Student: What is the target, and where does the binder sit on it?

Tutor: It is a cyclase from a PVC group bacterium, possibly just one domain of the protein. The binder, a nanobody, covers a largely hydrophobic patch of β-strands and an adjoining loop.

Student: Here is the target: MPHLLVHHKVKDFPTWKAGYDDHKHARDAAGLKELHLLQGAEDPNDVVLLFAAEDLGKMREFLGSDDLKDTMARLGVVPPPLLVELA

And the starting nanobody: QVQLVESGGGLVQAGDSLRLSCAASGRTSSILLMAWFRQAPGKEREFVAAIIAIIDFTYYADSVRGRFTISKDNAKNTVNLRMNSLKSEDTAIYYCAAVTEYSTVRVADVSSYRYWGQGTQVTVSS

Modelled complex:
């Protein structure tokens, strides 16, 4: 099963988390299942996510989508993210 | 601005264990992910294991899962590969590699890594 690990900083974790939760439908459509959501021990605005990726094609389309780009900007993600494809 | 130096390679017998180390120097705080690759004669470099610098997340190729362990020592700026139950097919030059820029990384793709060590030879005799 492929996986995706995401590491990025956010400006404000509670604001980001609320919007991240509201965006679940887009991740579901991309076949991404959250396995872990972690915060940095020394900076709670450092966010690490681990997903199971059911479909690499849908995942890559989502990762390149305007929806994700606009959502990350709106939710205060500090660009660019680290995206690690674990195939 | 990052230099990587591998050590710990050698000649061992099948079933033995060996520990490789990768010492990082330079702008080590910029390292986001470190990985081990290996290359057998006449073959392409293949992914072995990776560790994410900010957390203790580790990821392994199927061929080594359960036998090899990657770990980091932040005080020494080293990443280690403990190799147990070695087989003749583990014979290769082992390379340490690092990612220092926030980007898209395909963990098993050599083109994702900007910094490489010069390699250390591991030879497993049967």
């Amino acid at each position: 099963m492929p996986h995706l690990l995401v590491h990025h900083k956010v400006k404000d974790f509670p604001t980001w988390k609320a919007g991240y939760d509201d965006h679940k439908h887009a991740r579901d459509a991309a076949g991404l299942k959250e396995l872990h959501l972690l915060q940095g021990a020394e900076d709670p605005n450092d966010v690490v996510l681990l997903f199971a990726a059911e479909d690499l094609g849908k995942m890559r389309e989502f990762l390149g989508s305007d929806d994700l780009k606009d959502t990350m900007a709106r939710l205060g993600v500090v660009p660019p993210p680290l995206l690690v494809e674990l195939a | 601005q990052v230099q990587l130096v591998e050590s710990g390679g050698g000649l061992v017998q099948a079933g033995d264990s060996l520990r490789l180390s990768c010492a990082a120097s330079g702008r080590t705080s910029s390292i986001l992910l470190m990985a081990w690759f290996r290359q057998a004669p006449g073959k392409e470099r293949e992914f072995v294991a990776a560790i994410i610098a900010i957390i203790d997340f580790t990821y392994y190729a199927d061929s080594v899962r359960g036998r090899f362990t990657i770990s980091k020592d932040n005080a020494k700026n080293t990443v280690n590969l403990r190799m147990n139950s070695l087989k003749s097919e583990d014979t290769a030059i082992y390379y340490c590699a690092a990612v220092t820029e926030y980007s898209t990384v395909r963990v098993a793709d050599v083109s994702s890594y900007r910094y490489w060590g010069q390699g250390t030879q591991v030879t497993v005799s049967s």

How do they meet?

Tutor: The structures are models, and every effect on binding comes from calculation rather than experiment. Residues are numbered sequentially along each chain, without an antibody scheme. The nanobody's CDR3 forms backbone hydrogen bonds with the target strand at L83 and E85, flanked by its own Y102 and R106. CDR1 touches target L82 and V84, while CDR2 covers target L5, H7, L38, V48, L50 and L86.

Student: What happens with I55V in CDR2 and S103G in CDR3?

Tutor: Predicted binding is stronger, making this mutant the best design so far. The shorter V55 keeps target V48 but lets go of L38. G103 retains the backbone hydrogen bond to target L83 and adds one to P81. Glycine's flexibility may let the loop fit more closely, though either edit could be responsible for the gain.

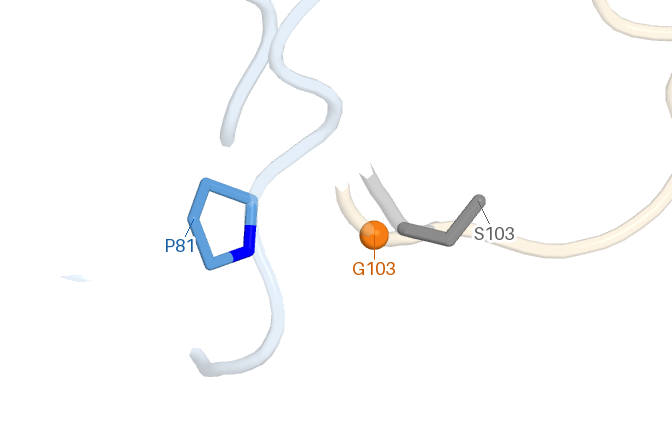
S103G beside target P81, with the old side chain in gray, the new in orange and the target in blue. Each close-up shows one of several predicted models, with close polar atoms joined by dashes; the discussion ignores those that don't recur across predictions.

Student: Keeping those edits, what about V55T and Y59F in CDR2?

Tutor: That mutant is predicted to bind much worse. T55 still meets target V48, but brings a polar group to a greasy contact. F59 touches target L5 and L86, yet lacks tyrosine's hydroxyl and loses the hydrogen bond to the L86 backbone. The binder's F57 also shifts from L86 toward H36 and L38.

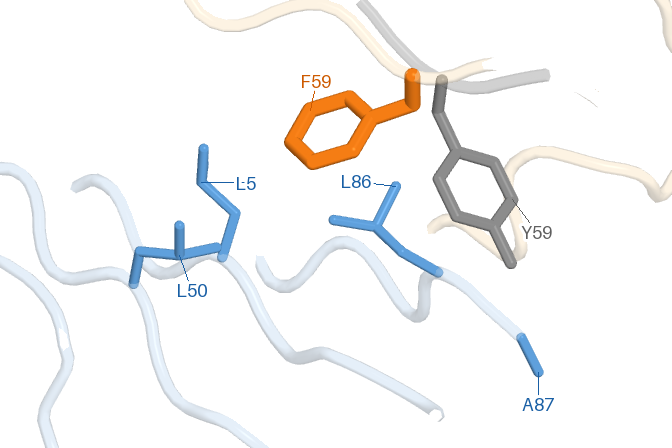
Y59F with target L5, L50, L86 and A87.

Student: And F57M with Y59I, in the same loop?

Tutor: Predicted binding is much weaker. M57 keeps target L50 and L86 but loses L5, and I59 touches L86 without the backbone hydrogen bond. The binder's L33 also leaves target V84. As with F59, a purely nonpolar side chain may be missing a useful polar anchor.

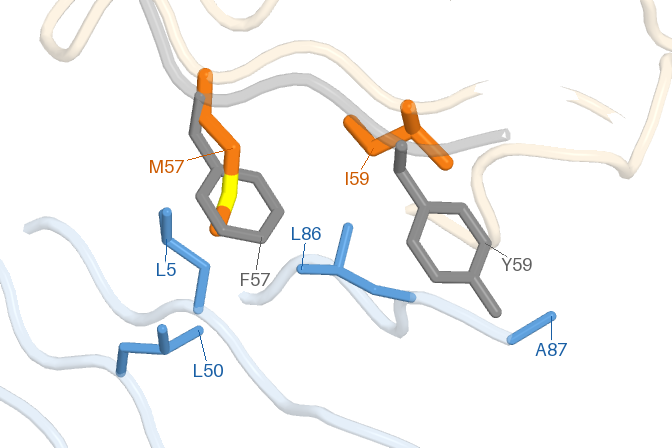
F57M and Y59I among target L5, L50, L86 and A87.

Student: How do L33I in CDR1 and F57L fare?

Tutor: The mutant is predicted to bind better and becomes the best design so far. I33 rests against target V84, as leucine did. L57 keeps only L50, giving up L5 and L86, while the binder's Y59 gains a hydrogen bond to the target's A87 backbone. Removing the bulky ring may let its neighbours settle, but I33 could contribute too.

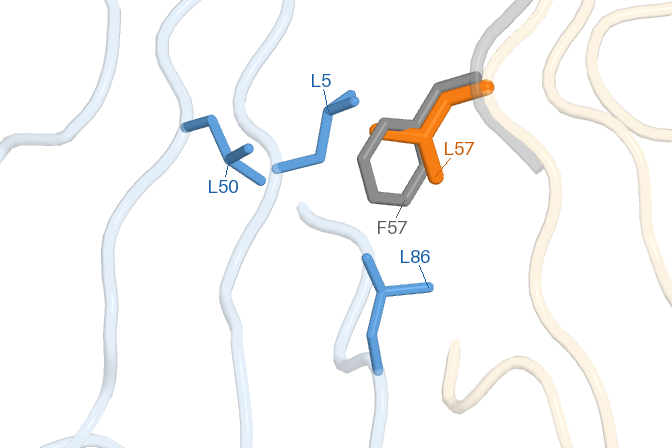
F57L near target L5, L50 and L86.

Student: Building on that design, what do I54H in CDR2 and Y102E in CDR3 do?

Tutor: They make predicted binding much weaker, and the complex cannot be modelled reliably. In the best design so far, I54 lies against target H7 and V48, and Y102 spans H7, P80, P81 and L82. More polar replacements plausibly suit these mostly nonpolar surfaces poorly, but there are no trustworthy new contacts to check.

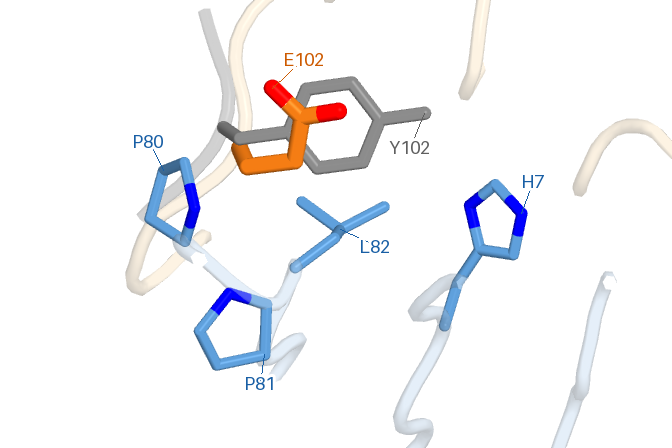
Y102E with target H7, P80, P81 and L82.

Student: What about Y59S with A108G in CDR3?

Tutor: This one is predicted to bind worse. S59 still hydrogen-bonds to the target's A87 backbone, but loses the ring's packing against L86 and A87. G108 gives up a faint contact with A87. The binder's F47 and V107 now touch A87, while L57 leaves target L50. The hydrogen bond alone may not replace tyrosine's bulk.

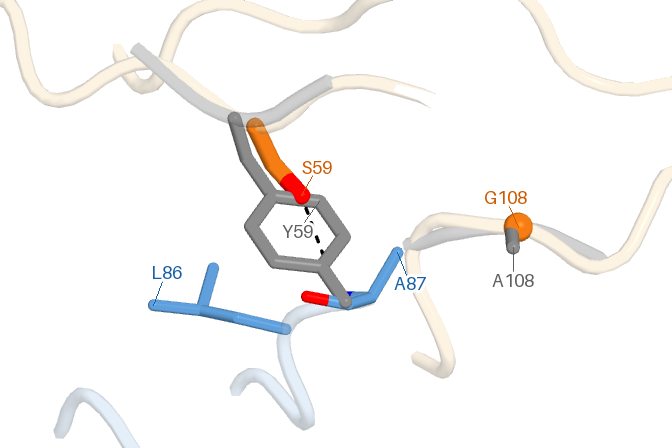
Y59S and A108G beside target L86 and A87.

Student: Suppose we take L32V in CDR1 and Y102L.

Tutor: Predicted binding becomes much weaker. V32 still reaches target L82, but L102 covers only P80 and L82, losing H7 and P81. Binder L57 and Y59 also lose packing, although T104 gains target E85. Leucine probably cannot span what the flat ring did, and shortening residue 32 may add to the cost.

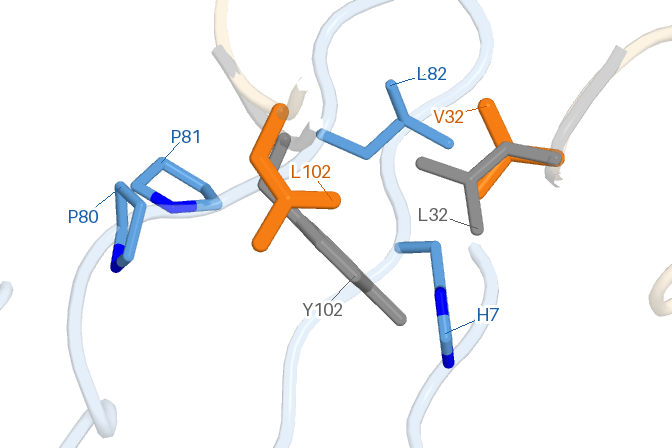
Y102L and L32V with target H7, P80, P81 and L82.

Student: And L32I with Y102F?

Tutor: The mutant is predicted to bind much worse, with no dependable placement on the target. Both original residues touch target L82, so changing branching at 32 while removing the hydroxyl at 102 might disturb a shared fit. The contacts cannot explain so large a loss from such modest edits.

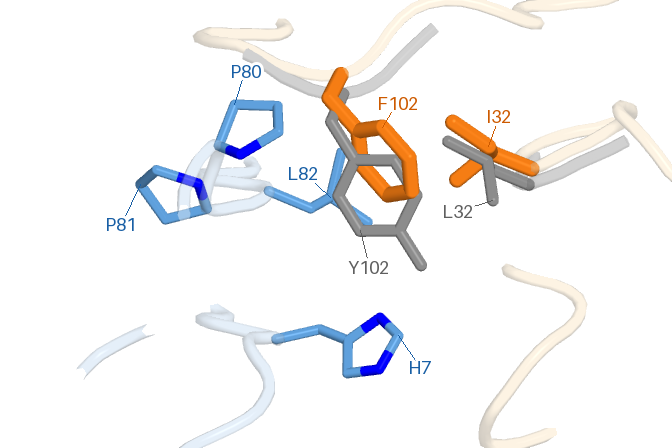
Y102F and L32I near target H7, P80, P81 and L82.

Student: What comes of I54L with R106H in CDR3?

Tutor: Much weaker predicted binding. L54 keeps target H7 and V48. H106 touches and hydrogen-bonds to target E85, but loses arginine's salt bridge there and its contact with target R60. Histidine is shorter and mostly uncharged, so the missing bridge is a likely cause, though leucine's shape may matter too.

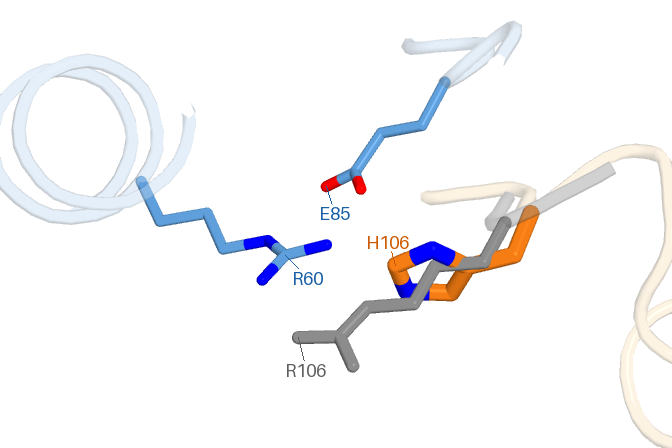
R106H with target R60 and E85.

Student: How about R106S and A108S?

Tutor: Together they weaken predicted binding. S106 only grazes target E85, S108 has no persistent partner, and binder L57 loses target L50. Serine removes a positive charge from beside the target's positive R60, but that relief apparently does not offset what is lost, including the salt bridge.

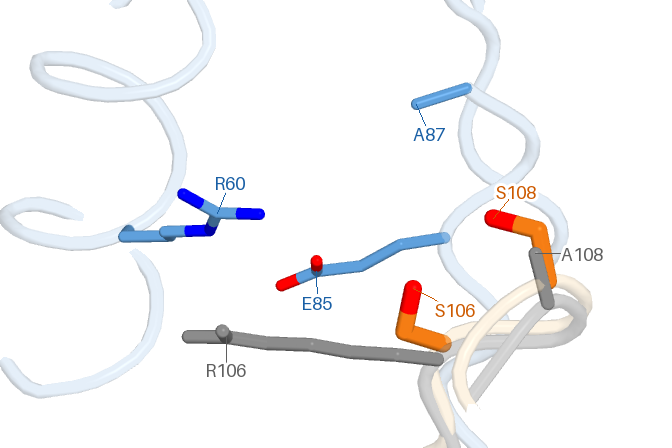
R106S and A108S with target R60, E85 and A87.

Student: What does I52M in CDR2 do alongside Y59S?

Tutor: The pair is predicted to bind worse. M52 keeps target L5 but trades V84 for L86, and binder L57 moves from target L50 to L5. S59 again keeps the A87 hydrogen bond without the packing, as F47 and V107 pick up that target residue. Both serine mutants point to a role for the ring, though neither isolates it.

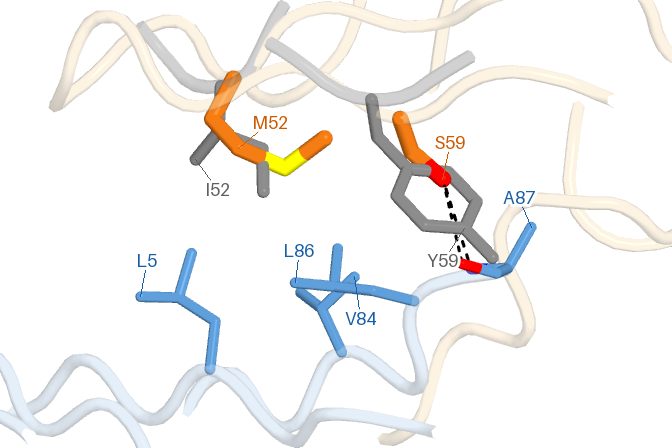
I52M and Y59S among target L5, V84, L86 and A87.

Student: And L32S with Y102I?

Tutor: Predicted binding is much weaker, and the model is too uncertain to read contacts from. Serine removes much of the nonpolar side chain that met target L82, and isoleucine lacks tyrosine's reach toward H7 and the prolines. Either could undermine this end of the interface.

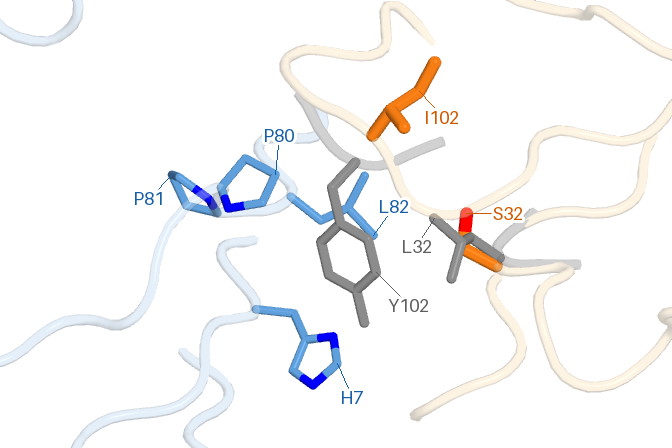
Y102I and L32S near target H7, P80, P81 and L82.

Student: What about G103A and R106K, both in CDR3?

Tutor: That mutant is predicted to bind worse. A103 keeps the backbone bond to target L83 but loses the one to P81, while binder T104 gains contact with L83. K106 touches target E85 without a salt bridge, and its charge stays near R60. Lysine seemingly cannot reproduce arginine's geometry, though the loss may be shared between the edits.

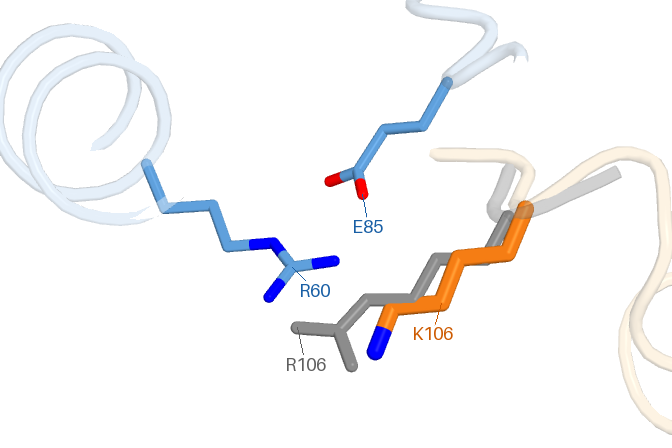
R106K with target R60 and E85.

Student: How does L32F with G103S turn out?

Tutor: Its predicted binding is much weaker. Despite its size, F32 hardly reaches target L82, suggesting the ring fits poorly. S103 keeps the backbone bond to L83 but not to P81, and binder L57 loses target L50.

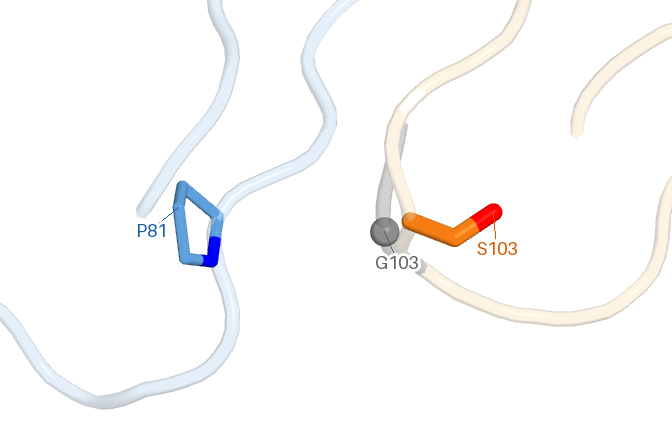
G103S beside target P81.

Student: And I52L with Y102K?

Tutor: The mutant is predicted to bind worse. L52 preserves the contacts with target L5 and V84, whereas K102 retains only P80, losing H7, P81 and L82. Binder L57 and Y59 also lose packing. Lysine's slender chain probably covers too little of this patch, with no new hydrogen bonds to compensate.

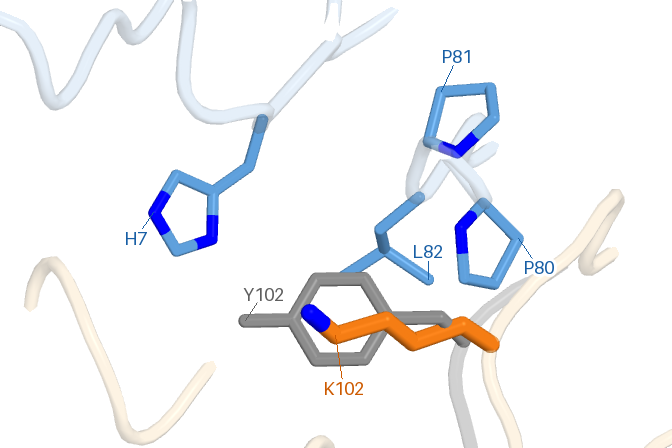
Y102K with target H7, P80, P81 and L82.

Student: What happens when G103S is paired with V105I in CDR3?

Tutor: Predicted binding is about the same, so the best design so far stays. I105 keeps the backbone bonds to target L83 and E85 and the contact with V84. S103 again loses the P81 bond, while binder T104 gains target L83. Unless I105 compensates, that bond matters only modestly, which casts suspicion on L32F in the earlier pairing.

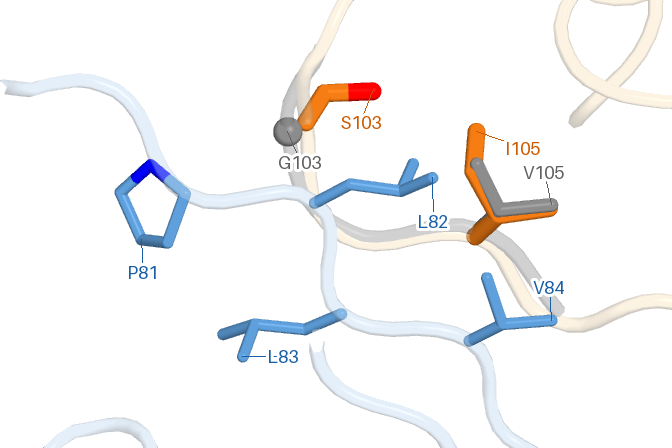
V105I and G103S along target P81, L82, L83 and V84.

Student: What about Y102R with R106K?

Tutor: Predicted binding is essentially unchanged, and the edits are not kept. R102 touches target P80 and replaces the rest of tyrosine's packing with hydrogen bonds to the H7 and P80 backbones and the H7 side chain. K106 again lacks the E85 salt bridge. Arginine's flat, hydrogen-bonding tip may substitute for the ring, and might even mask a cost from lysine.

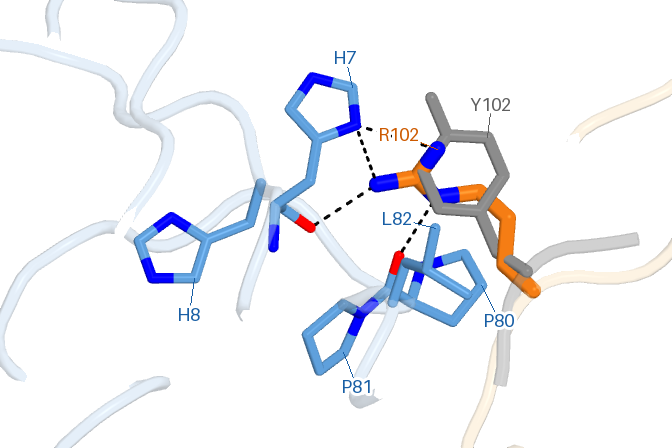
Y102R with target H7, H8, P80, P81 and L82.

Student: Which design is best overall?

Tutor: The one carrying L33I, I55V, F57L and S103G. It is predicted to bind much better than the start, with a confidently modelled interface: QVQLVESGGGLVQAGDSLRLSCAASGRTSSILIMAWFRQAPGKEREFVAAIIAIVDLTYYADSVRGRFTISKDNAKNTVNLRMNSLKSEDTAIYYCAAVTEYGTVRVADVSSYRYWGQGTQVTVSS

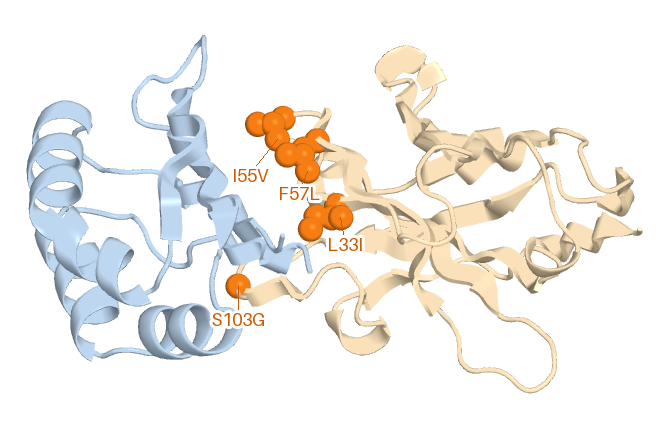
The whole final complex, with the target pale blue, the binder pale orange and side chains that differ from the start as orange spheres.

Student: So what does this target want from a binder?

Tutor: The predictions favor a CDR3 backbone paired with the target strand, through binder G103, V105 and V107. Glycine at 103 adds a bond to target P81, although serine is tolerated alongside I105. They also favor aliphatic side chains over the hydrophobic face: binder L32 on target L82, I33 on V84, I52 on L5 and V84, I54 and V55 on V48, and L57 on L50.

Around that core, they favor tyrosine at binder 59 for both packing and hydrogen bonding, and arginine at 106 for a salt bridge to target E85. Position 102 seems to need a long, flat side chain with a polar tip that reaches target H7 and P80: tyrosine, or arginine in the one pairing tried.

They disfavor replacing L32, putting polar residues at 54 or 55, making 59 small or purely nonpolar, shortening 106 to histidine or serine, and putting aliphatic residues, phenylalanine, glutamate or lysine at 102. Because the edits all come in pairs, each individual preference remains an inference.